An arginine reaches out from a loop of the target, and the starting binder meets it with aspartates from its first helix. Nearby lie a short strand and a helix rich in phenylalanine. The target is a transthyretin-like family-containing protein from Strongyloides, possibly a single domain of it, and the binder is a 63-residue minibinder with three helices. All structures and binding outcomes here are computational predictions, not experimental measurements.

Target sequence: MIIFKIFLIFLFISKCEARRFFFILNKYYIGVKGSISCRFPTNDVALLAITVNPRNTYERRPIAHAKVKYGKSFSLLGKIYRITRPKFYLRIVHSCVKSNFMNNMSFVVKTYVEEISSNYIVQNYWSGKFYNRGNIELSRIR

Starting binder: DMQEMIRDLIDQLIEILQSLKSRDSPPAQEALRELRELQAQPRPDPEEVLRVAARVFALAAAN

A model of the two together, with the target as the first chain:
């Protein structure tokens, strides 16, 4: 792509380090509010994150994260620098399952991933606009 | 700030390299190794990151 070659030449001319990164990267914000619930009795927490990776593998640096007790609300605000506008995902790692096999050490961890609508992606300046997801009943999602 | 931008750029450059058809080529693998080394540093040198970025963009432009 010829546009990348022109961009690279401009990078060599610029003397300010921050200015050079500014020409490569754009700043994006994403905010999500909601609550989680689990119809099964539990005192555990779920691990919530905002990510740019739709698959839950090893995300070393999630954009935002929190531990949230079942039945409680959450508010996540993330910021990331990207070359192009990314997709953002709400990821929930939880153990909201019906208890069985009490005498077996059942390590059941489920992951729920949901794409956040691009309408809530804010570029350059944080606008205060949050995606109000509502309640997520973790026993009823895959 | 500058450190967040550098780390986000390194992550993105790795992502670009891993998506290339030529990702197994010697130049792509060398760039990937350099980015992994920069990623592991507490304060990566911004000039080194930009130098590797230029090479990654050139590889991406060549398909």
């Amino acid at each position: 792509m010829i546009i990348f070659k022109i961009f690279l030449i401009f990078l060599f001319i610029s003397k300010c380090e921050a200015r050079r990164f500014f020409f490569i990267l754009n700043k994006y914000y994403i905010g999500v509010k909601g609550s989680i619930s689990c119809r099964f009795p539990t005192n555990d927490v779920a691990l919530l994150a905002i990510t740019v990776n739709p698959r839950n593998t090893y995300e070393r640096r999630p954009i935002a994260h929190a531990k949230v007790k079942y039945g409680k609300s959450f508010s996540l605000l993330g910021k990331i620098y990207r070359i192009t506008r990314p997709k953002f995902y709400l990821r929930i790692v939880h153990s909201c399952v019906k208890s069985n096999f009490m005498n077996n050490m059942s390590f059941v961890v489920k992951t729920y991933v949901e794409e956040i609508s691009s309408n809530y992606i804010v570029q350059n300046y944080w606008s205060g606009k949050f995606y109000n997801r509502g309640n997520i009943e973790l026993s009823r999602i895959r | 700030d500058m450190q967040e931008m550098i780390r986000d750029l390194i992550d993105q450059l790795i992502e670009i390299l891993q998506s290339l058809k030529s990702r197994d080529s010697p130049p792509a693998q060398e760039a990937l190794r350099e980015l992994r080394e920069l990623q592991a540093q507490p304060r990566p040198d911004p000039e080194e990151v930009l130098r590797v970025a230029a090479r990654v963009f050139a590889l991406a432009a060549a398909n």

Each mutant carries swaps in the binder and is compared with the incumbent, the best design so far.

What does I6V/S19A/E47A do to the starting design? The binder's Ile6 rests on target Phe21, and Ser19 has no lasting contact. Its Glu47 forms a salt bridge with target Arg20 but also lies near target Glu17.

Result: The mutant ranks higher and becomes the incumbent. Val6 keeps the Phe21 contact, Ala19 stays clear, and the backbone of Ala47 hydrogen-bonds to Glu17. Relief of charge repulsion may help, although the binder's Asp45 now approaches Glu17, and no swap can be credited alone.

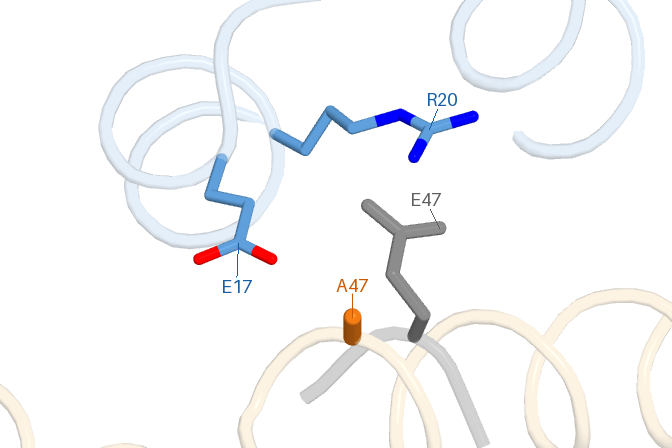
E47A beside target Glu17 and Arg20, with the old side chain gray, the new one orange and target residues blue. Dashes in these pictures mark polar contacts in a single prediction; the discussion ignores those that don't recur across predictions.

How does D8V/L50I/F57Y fare? The binder's Asp8 pairs with target Arg61 and hydrogen-bonds to the backbone of target Tyr81. Leu50 lies against the target's Glu17, Arg20 and Phe21, and Phe57 against a greasy patch including its Phe4, Leu8 and Ile24.

Result: Predicted affinity falls steeply, and the model cannot place the binder reliably. Valine cannot make aspartate's polar bonds, and tyrosine brings a hydroxyl to a nonpolar surface. Either could be responsible, as could the isoleucine.

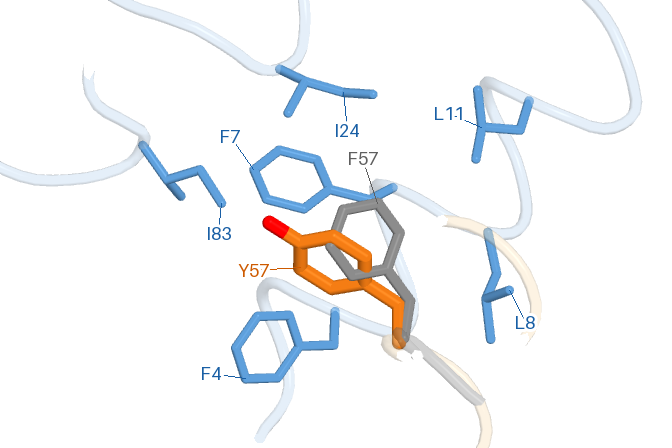
F57Y, laid onto the incumbent's pose, near target Phe4, Phe7, Leu8, Leu11 and Ile24.

What about D11N/A54K? The binder's Asp11 also forms a salt bridge with target Arg61, while Ala54 only grazes the target's Leu8 and Leu11.

Result: This mutant scores far below the incumbent. Neither new residue holds a contact, and the binder slides from target Phe21 toward Phe22. Losing the charge pair is a plausible cause, but so is placing lysine beside leucines.

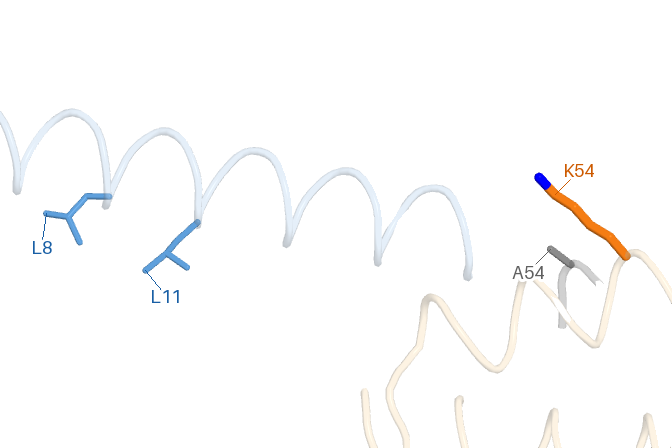
A54K with target Leu8 and Leu11.

Where does M5V/F57Y land? The binder's Met5 nestles among target Phe21, Phe22, Leu25 and Tyr81, and Phe57 covers the greasy patch.

Result: It is much less likely to bind, by the model, and no dependable pose emerges. Valine is shorter than methionine and less suited to a helix, which may matter, but the tyrosine could equally explain the loss.

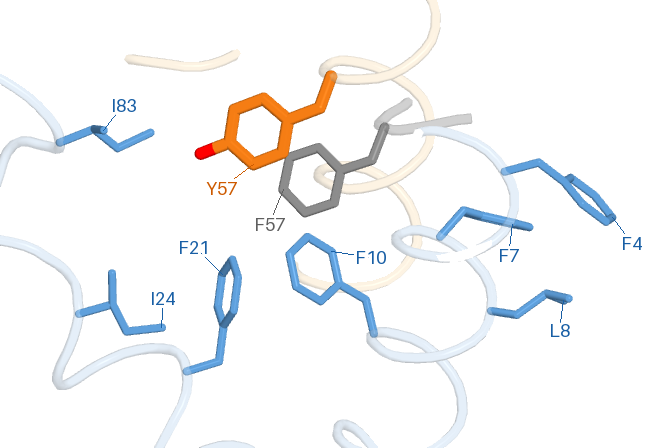
F57Y among target Phe4, Phe7, Leu8, Phe21, Ile24 and Ile83.

What follows from M5R/Q12E/P42E? Besides Met5, this changes the binder's Gln12, which hydrogen-bonds to target Arg82 and the backbone of target Tyr81 and Ile83. Pro42 sits in a binder loop with no stable contact.

Result: The ranking hardly moves, so the incumbent stays. In a shifted pose, Arg5 lies against target Phe22, Phe23 and Tyr81 and bonds to the Phe22 backbone, so its long stem may stand in for methionine. Glu12 hydrogen-bonds to target Thr84 and the backbone of Ile83 and Thr84, while Glu42 finds no partner.

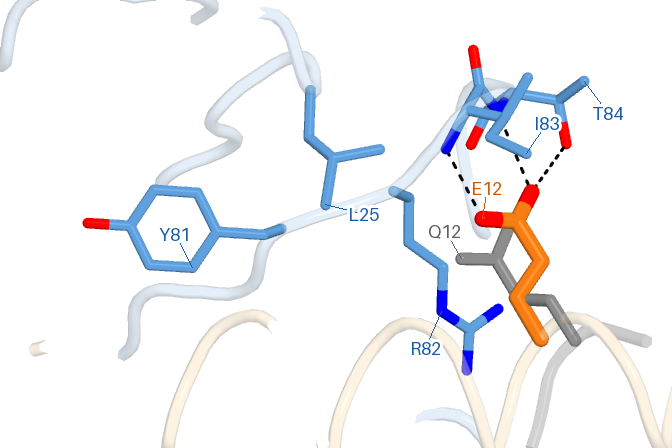
Q12E beside target Tyr81, Arg82, Ile83 and Thr84.

And Q12H/F57Y? This replaces the binder's Gln12, with its hydrogen bonds along the target strand, and Phe57 on the greasy patch.

Result: The mutant ranks lower. The pose shifts, His12 touches target Arg82 without hydrogen bonding, and Tyr57 touches only target Ile83. Lost bonds and lost packing both fit. Each mutant carrying F57Y has fallen, though always with another swap aboard.

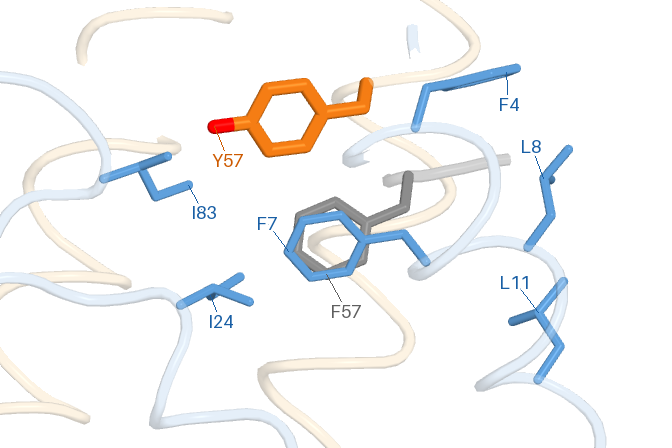
F57Y with target Phe4, Phe7, Leu8, Leu11, Ile24 and Ile83.

What does the model make of Q12E/Q39E? The binder's Gln12 bonds along the target strand, and its Gln39, on the second helix, hydrogen-bonds to target Arg60.

Result: It scores level with the incumbent and is not kept. The pose shifts, Glu12 again bonds to target Ile83 and Thr84, and Glu39 forms a salt bridge with Arg60. Trading one set of polar bonds for another apparently gains little.

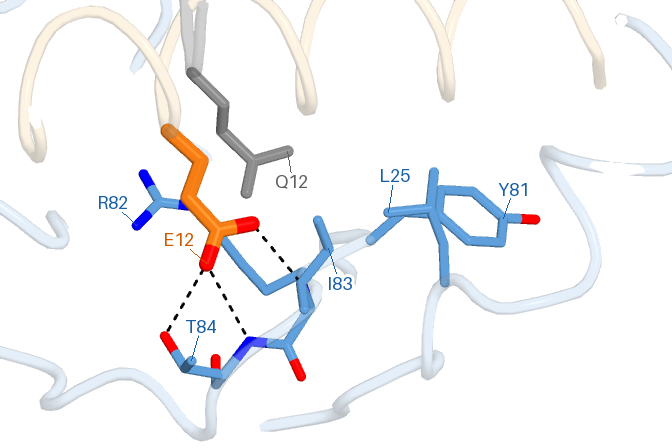
Q12E near target Leu25, Arg82, Ile83 and Thr84.

How does V6A/D8E compare? The binder's Val6 touches target Phe21, and Asp8 links target Arg61 to the backbone of target Tyr81.

Result: Predicted affinity is essentially unchanged. Ala6 still reaches Phe21, while Glu8 lies against target Ile80 and Tyr81 without either of aspartate's bonds. Those particular bonds therefore seem dispensable, at least in this pairing with an acid retained.

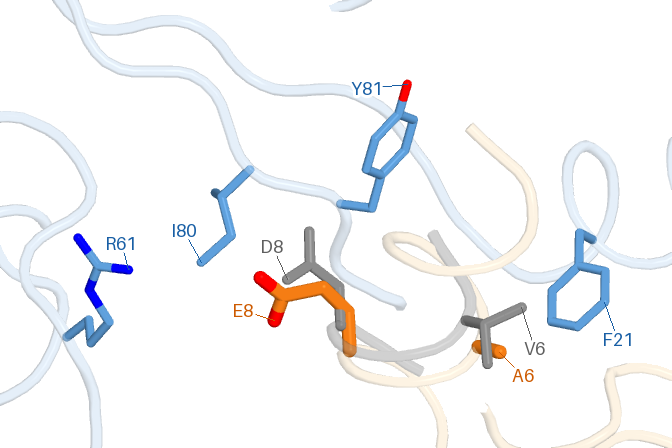
D8E and V6A with target Phe21, Arg61, Ile80 and Tyr81.

What happens with D8L/I16E? The binder's Asp8 has its polar links to target Arg61 and Tyr81, and Ile16 leans on target Phe4.

Result: The mutant ranks far lower, with no trustworthy pose. Like valine, leucine removes the acid that glutamate preserved, suggesting that position 8 favors negative charge. Yet I16E puts a charge beside an aromatic ring and may share the blame.

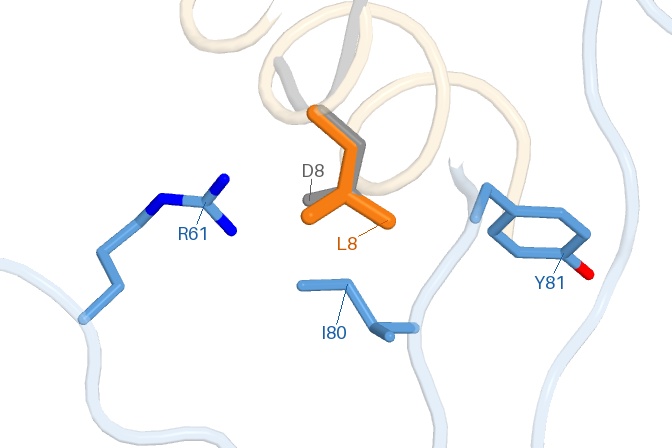
D8L, laid onto the incumbent's pose, beside target Arg61, Ile80 and Tyr81.

What comes of R43E/L50A? The binder's Arg43 is a loop residue with no regular partner, and Leu50 presses against target Glu17, Arg20 and Phe21.

Result: Predicted affinity rises, making this the new incumbent. Glu43 makes no contact, and Ala50 keeps only Phe21. The binder resettles, with its Met2 and Val6 on target Phe22 and its Asp8 against target Ile80. A smaller residue may ease the fit, but similar shifts occur in mutants that gain nothing, and the charge reversal could also contribute.

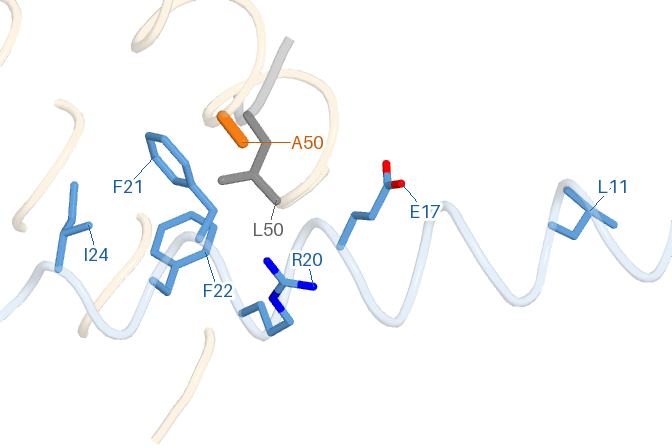
L50A with target Glu17, Arg20, Phe21 and Phe22.

Does Q12E/E37R/A47E change the ranking? The binder's Gln12 now bonds to the backbone of target Tyr81 and Ile83, Glu37 has no firm contact, and Ala47 brushes target Ala18.

Result: The mutant and the incumbent score about alike. Glu12 bonds to target Ile83 and Thr84, Arg37 stays free, and Glu47 rests on Ala18, with no clash of charge against target Glu17. The pose shifts and brings the binder's Arg36 near target Arg60, a repulsion that might offset any benefit.

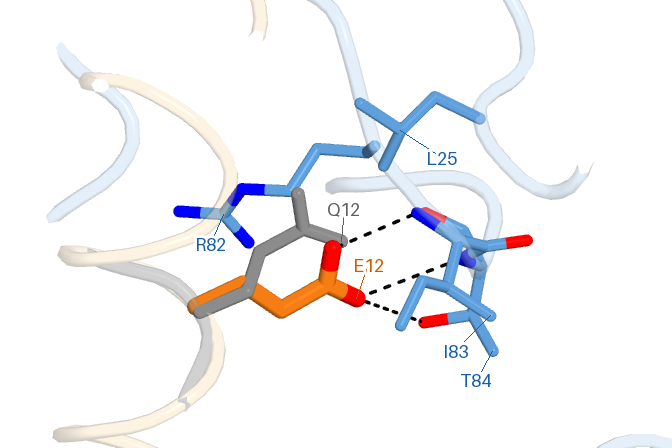
Q12E, with the old binder laid onto the new pose, near target Arg82, Ile83 and Thr84.

What should we expect of R7L/Q12E? The binder's Arg7 lies against target Arg61 and hydrogen-bonds to it through its own backbone. Gln12 bonds to the target strand and touches target Arg82.

Result: The mutant is more likely to bind, by the model, and takes over as incumbent. Leu7 keeps both interactions without setting one positive charge against another. Glu12 bonds to target Ile83 and Thr84, and the binder's Leu9 gains contact with Ile83. Since earlier mutants with Q12E only drew level, charge relief at position 7 is an appealing explanation, but R7L is not tested alone.

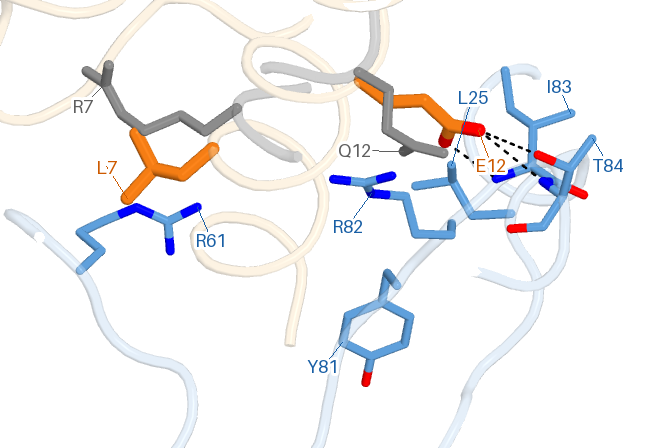
Q12E and R7L with target Arg61, Arg82, Ile83 and Thr84.

How about D1S/E15G? The backbone of the binder's Asp1 hydrogen-bonds to target Tyr81, and Glu15 forms a salt bridge with target Arg82.

Result: Predicted affinity holds steady, and the incumbent remains. Ser1 merely skims Tyr81, and Gly15 loses the salt bridge. Both interactions seem to add little, perhaps because water competes for them.

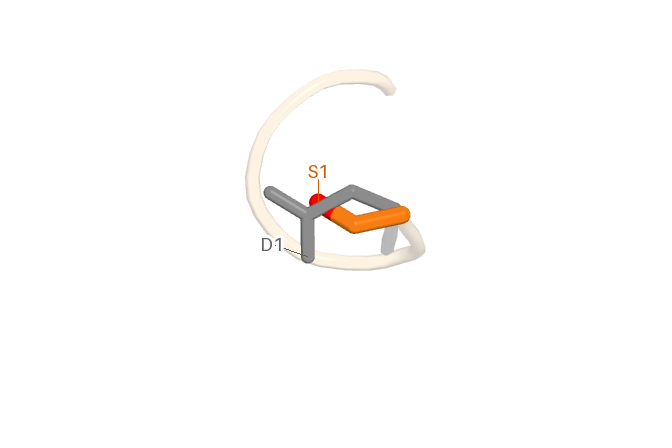
D1S, with no target residue close enough to be drawn.

Where does E4Y/P46I/A61Y rank? The binder's Glu4 pairs with target Lys79 and lies against target Tyr81. Pro46 touches target Phe22, and Ala61 has no consistent contact.

Result: It scores below the incumbent. Ile46 spreads over target Ala18, Arg19 and Phe22, and Tyr61 reaches target Ile3, but Tyr4 only grazes target Arg61. The added packing may fail to repay the lost contacts with Lys79 and Tyr81.

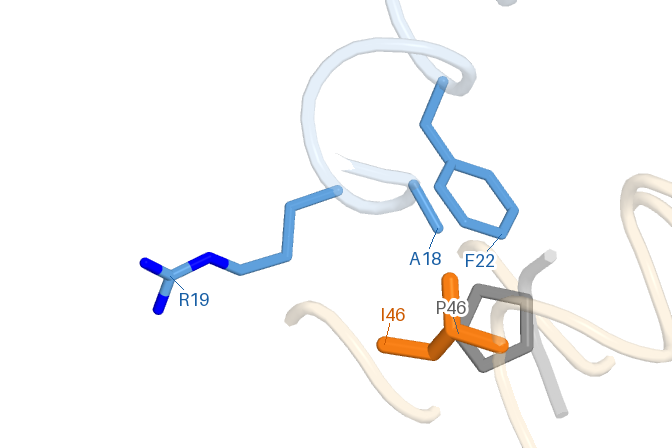
P46I against target Ala18, Arg19 and Phe22.

What is the effect of L9I/F57L? The binder's Leu9 sits among target Phe21, Phe22, Leu25 and Ile83, and Phe57 now covers target Phe21, Ile24 and Ile83.

Result: Predicted affinity falls. Ile9 keeps all of leucine's partners and adds target Arg82, whereas Leu57 scarcely reaches Ile83. The lost ring is the likelier cause, though isoleucine's branching may also fit the helix less well.

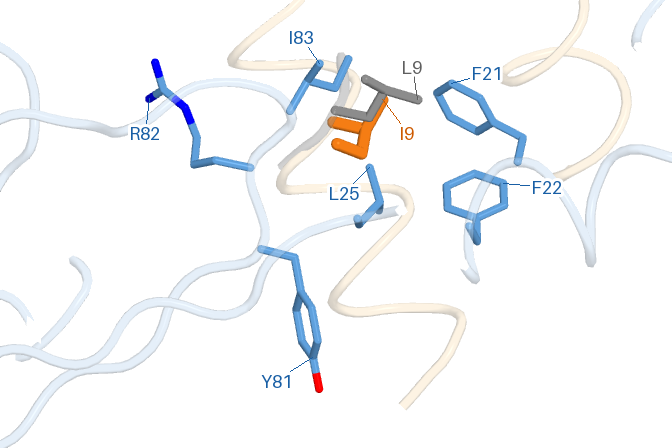
L9I among target Phe21, Phe22, Leu25, Arg82 and Ile83.

What does L9Q/D11S/R51E bring? The binder's Leu9 occupies that same nonpolar cluster, Asp11 pairs with target Arg61, and Arg51 has no settled contact.

Result: This mutant ranks far below the incumbent, and the model finds no convincing placement. Glutamine brings a polar group into the cluster and serine gives up the salt bridge, so either could account for the drop.

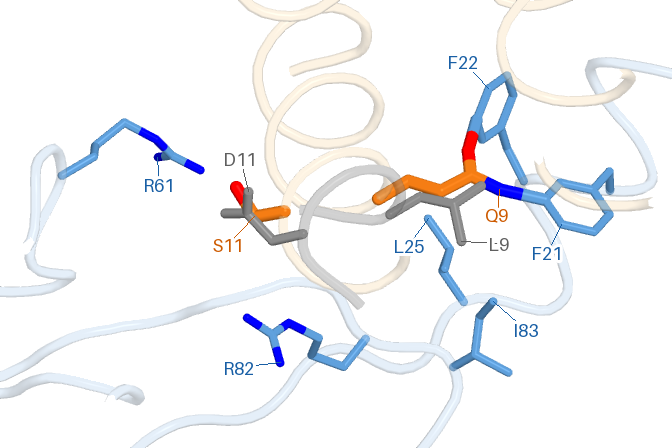
L9Q and D11S with target Phe21, Phe22, Leu25, Arg61 and Ile83.

The best design overall carries I6V/R7L/Q12E/S19A/R43E/E47A/L50A. It ranks far higher than the start, and its predicted interface is confident.

Final binder: DMQEMVLDLIDELIEILQALKSRDSPPAQEALRELRELQAQPEPDPAEVARVAARVFALAAAN

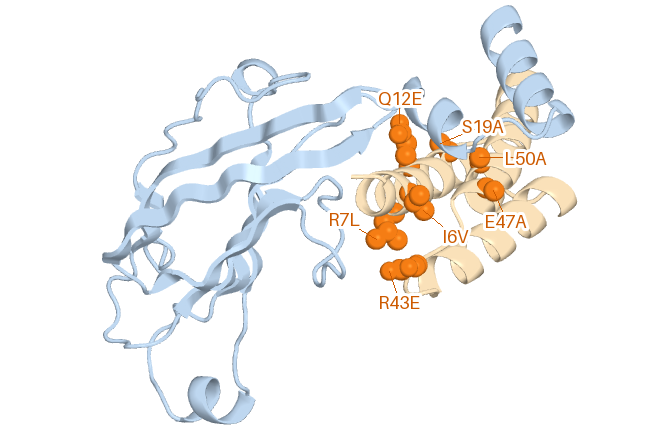
The whole final complex, with the target pale blue, the binder pale orange and side chains that differ from the start as orange spheres.

So what does this target want? Because the swaps come in groups, each lesson is an inference. The predictions favor a first helix with a nonpolar stripe and an acidic one. A long side chain at binder position 5 and leucine at 9 cover target Phe22 and Leu25, with a small nonpolar residue at 6. Acids at 4, 8 and 11 face target Lys79 and Arg61, with an uncharged residue at 7. Glutamate or glutamine at 12 bonds to the backbone around target Ile83.

On the third helix, the predictions favor alanine at 50 and phenylalanine at 57, against target Phe21, Ile24 and Ile83. Binder positions 1 and 15 look forgiving. The changes to avoid, by the model, are removing the acid at 8 or 11, shortening 5 to valine, making 9 polar, putting histidine at 12 or lysine at 54, and replacing Phe57 with tyrosine or leucine.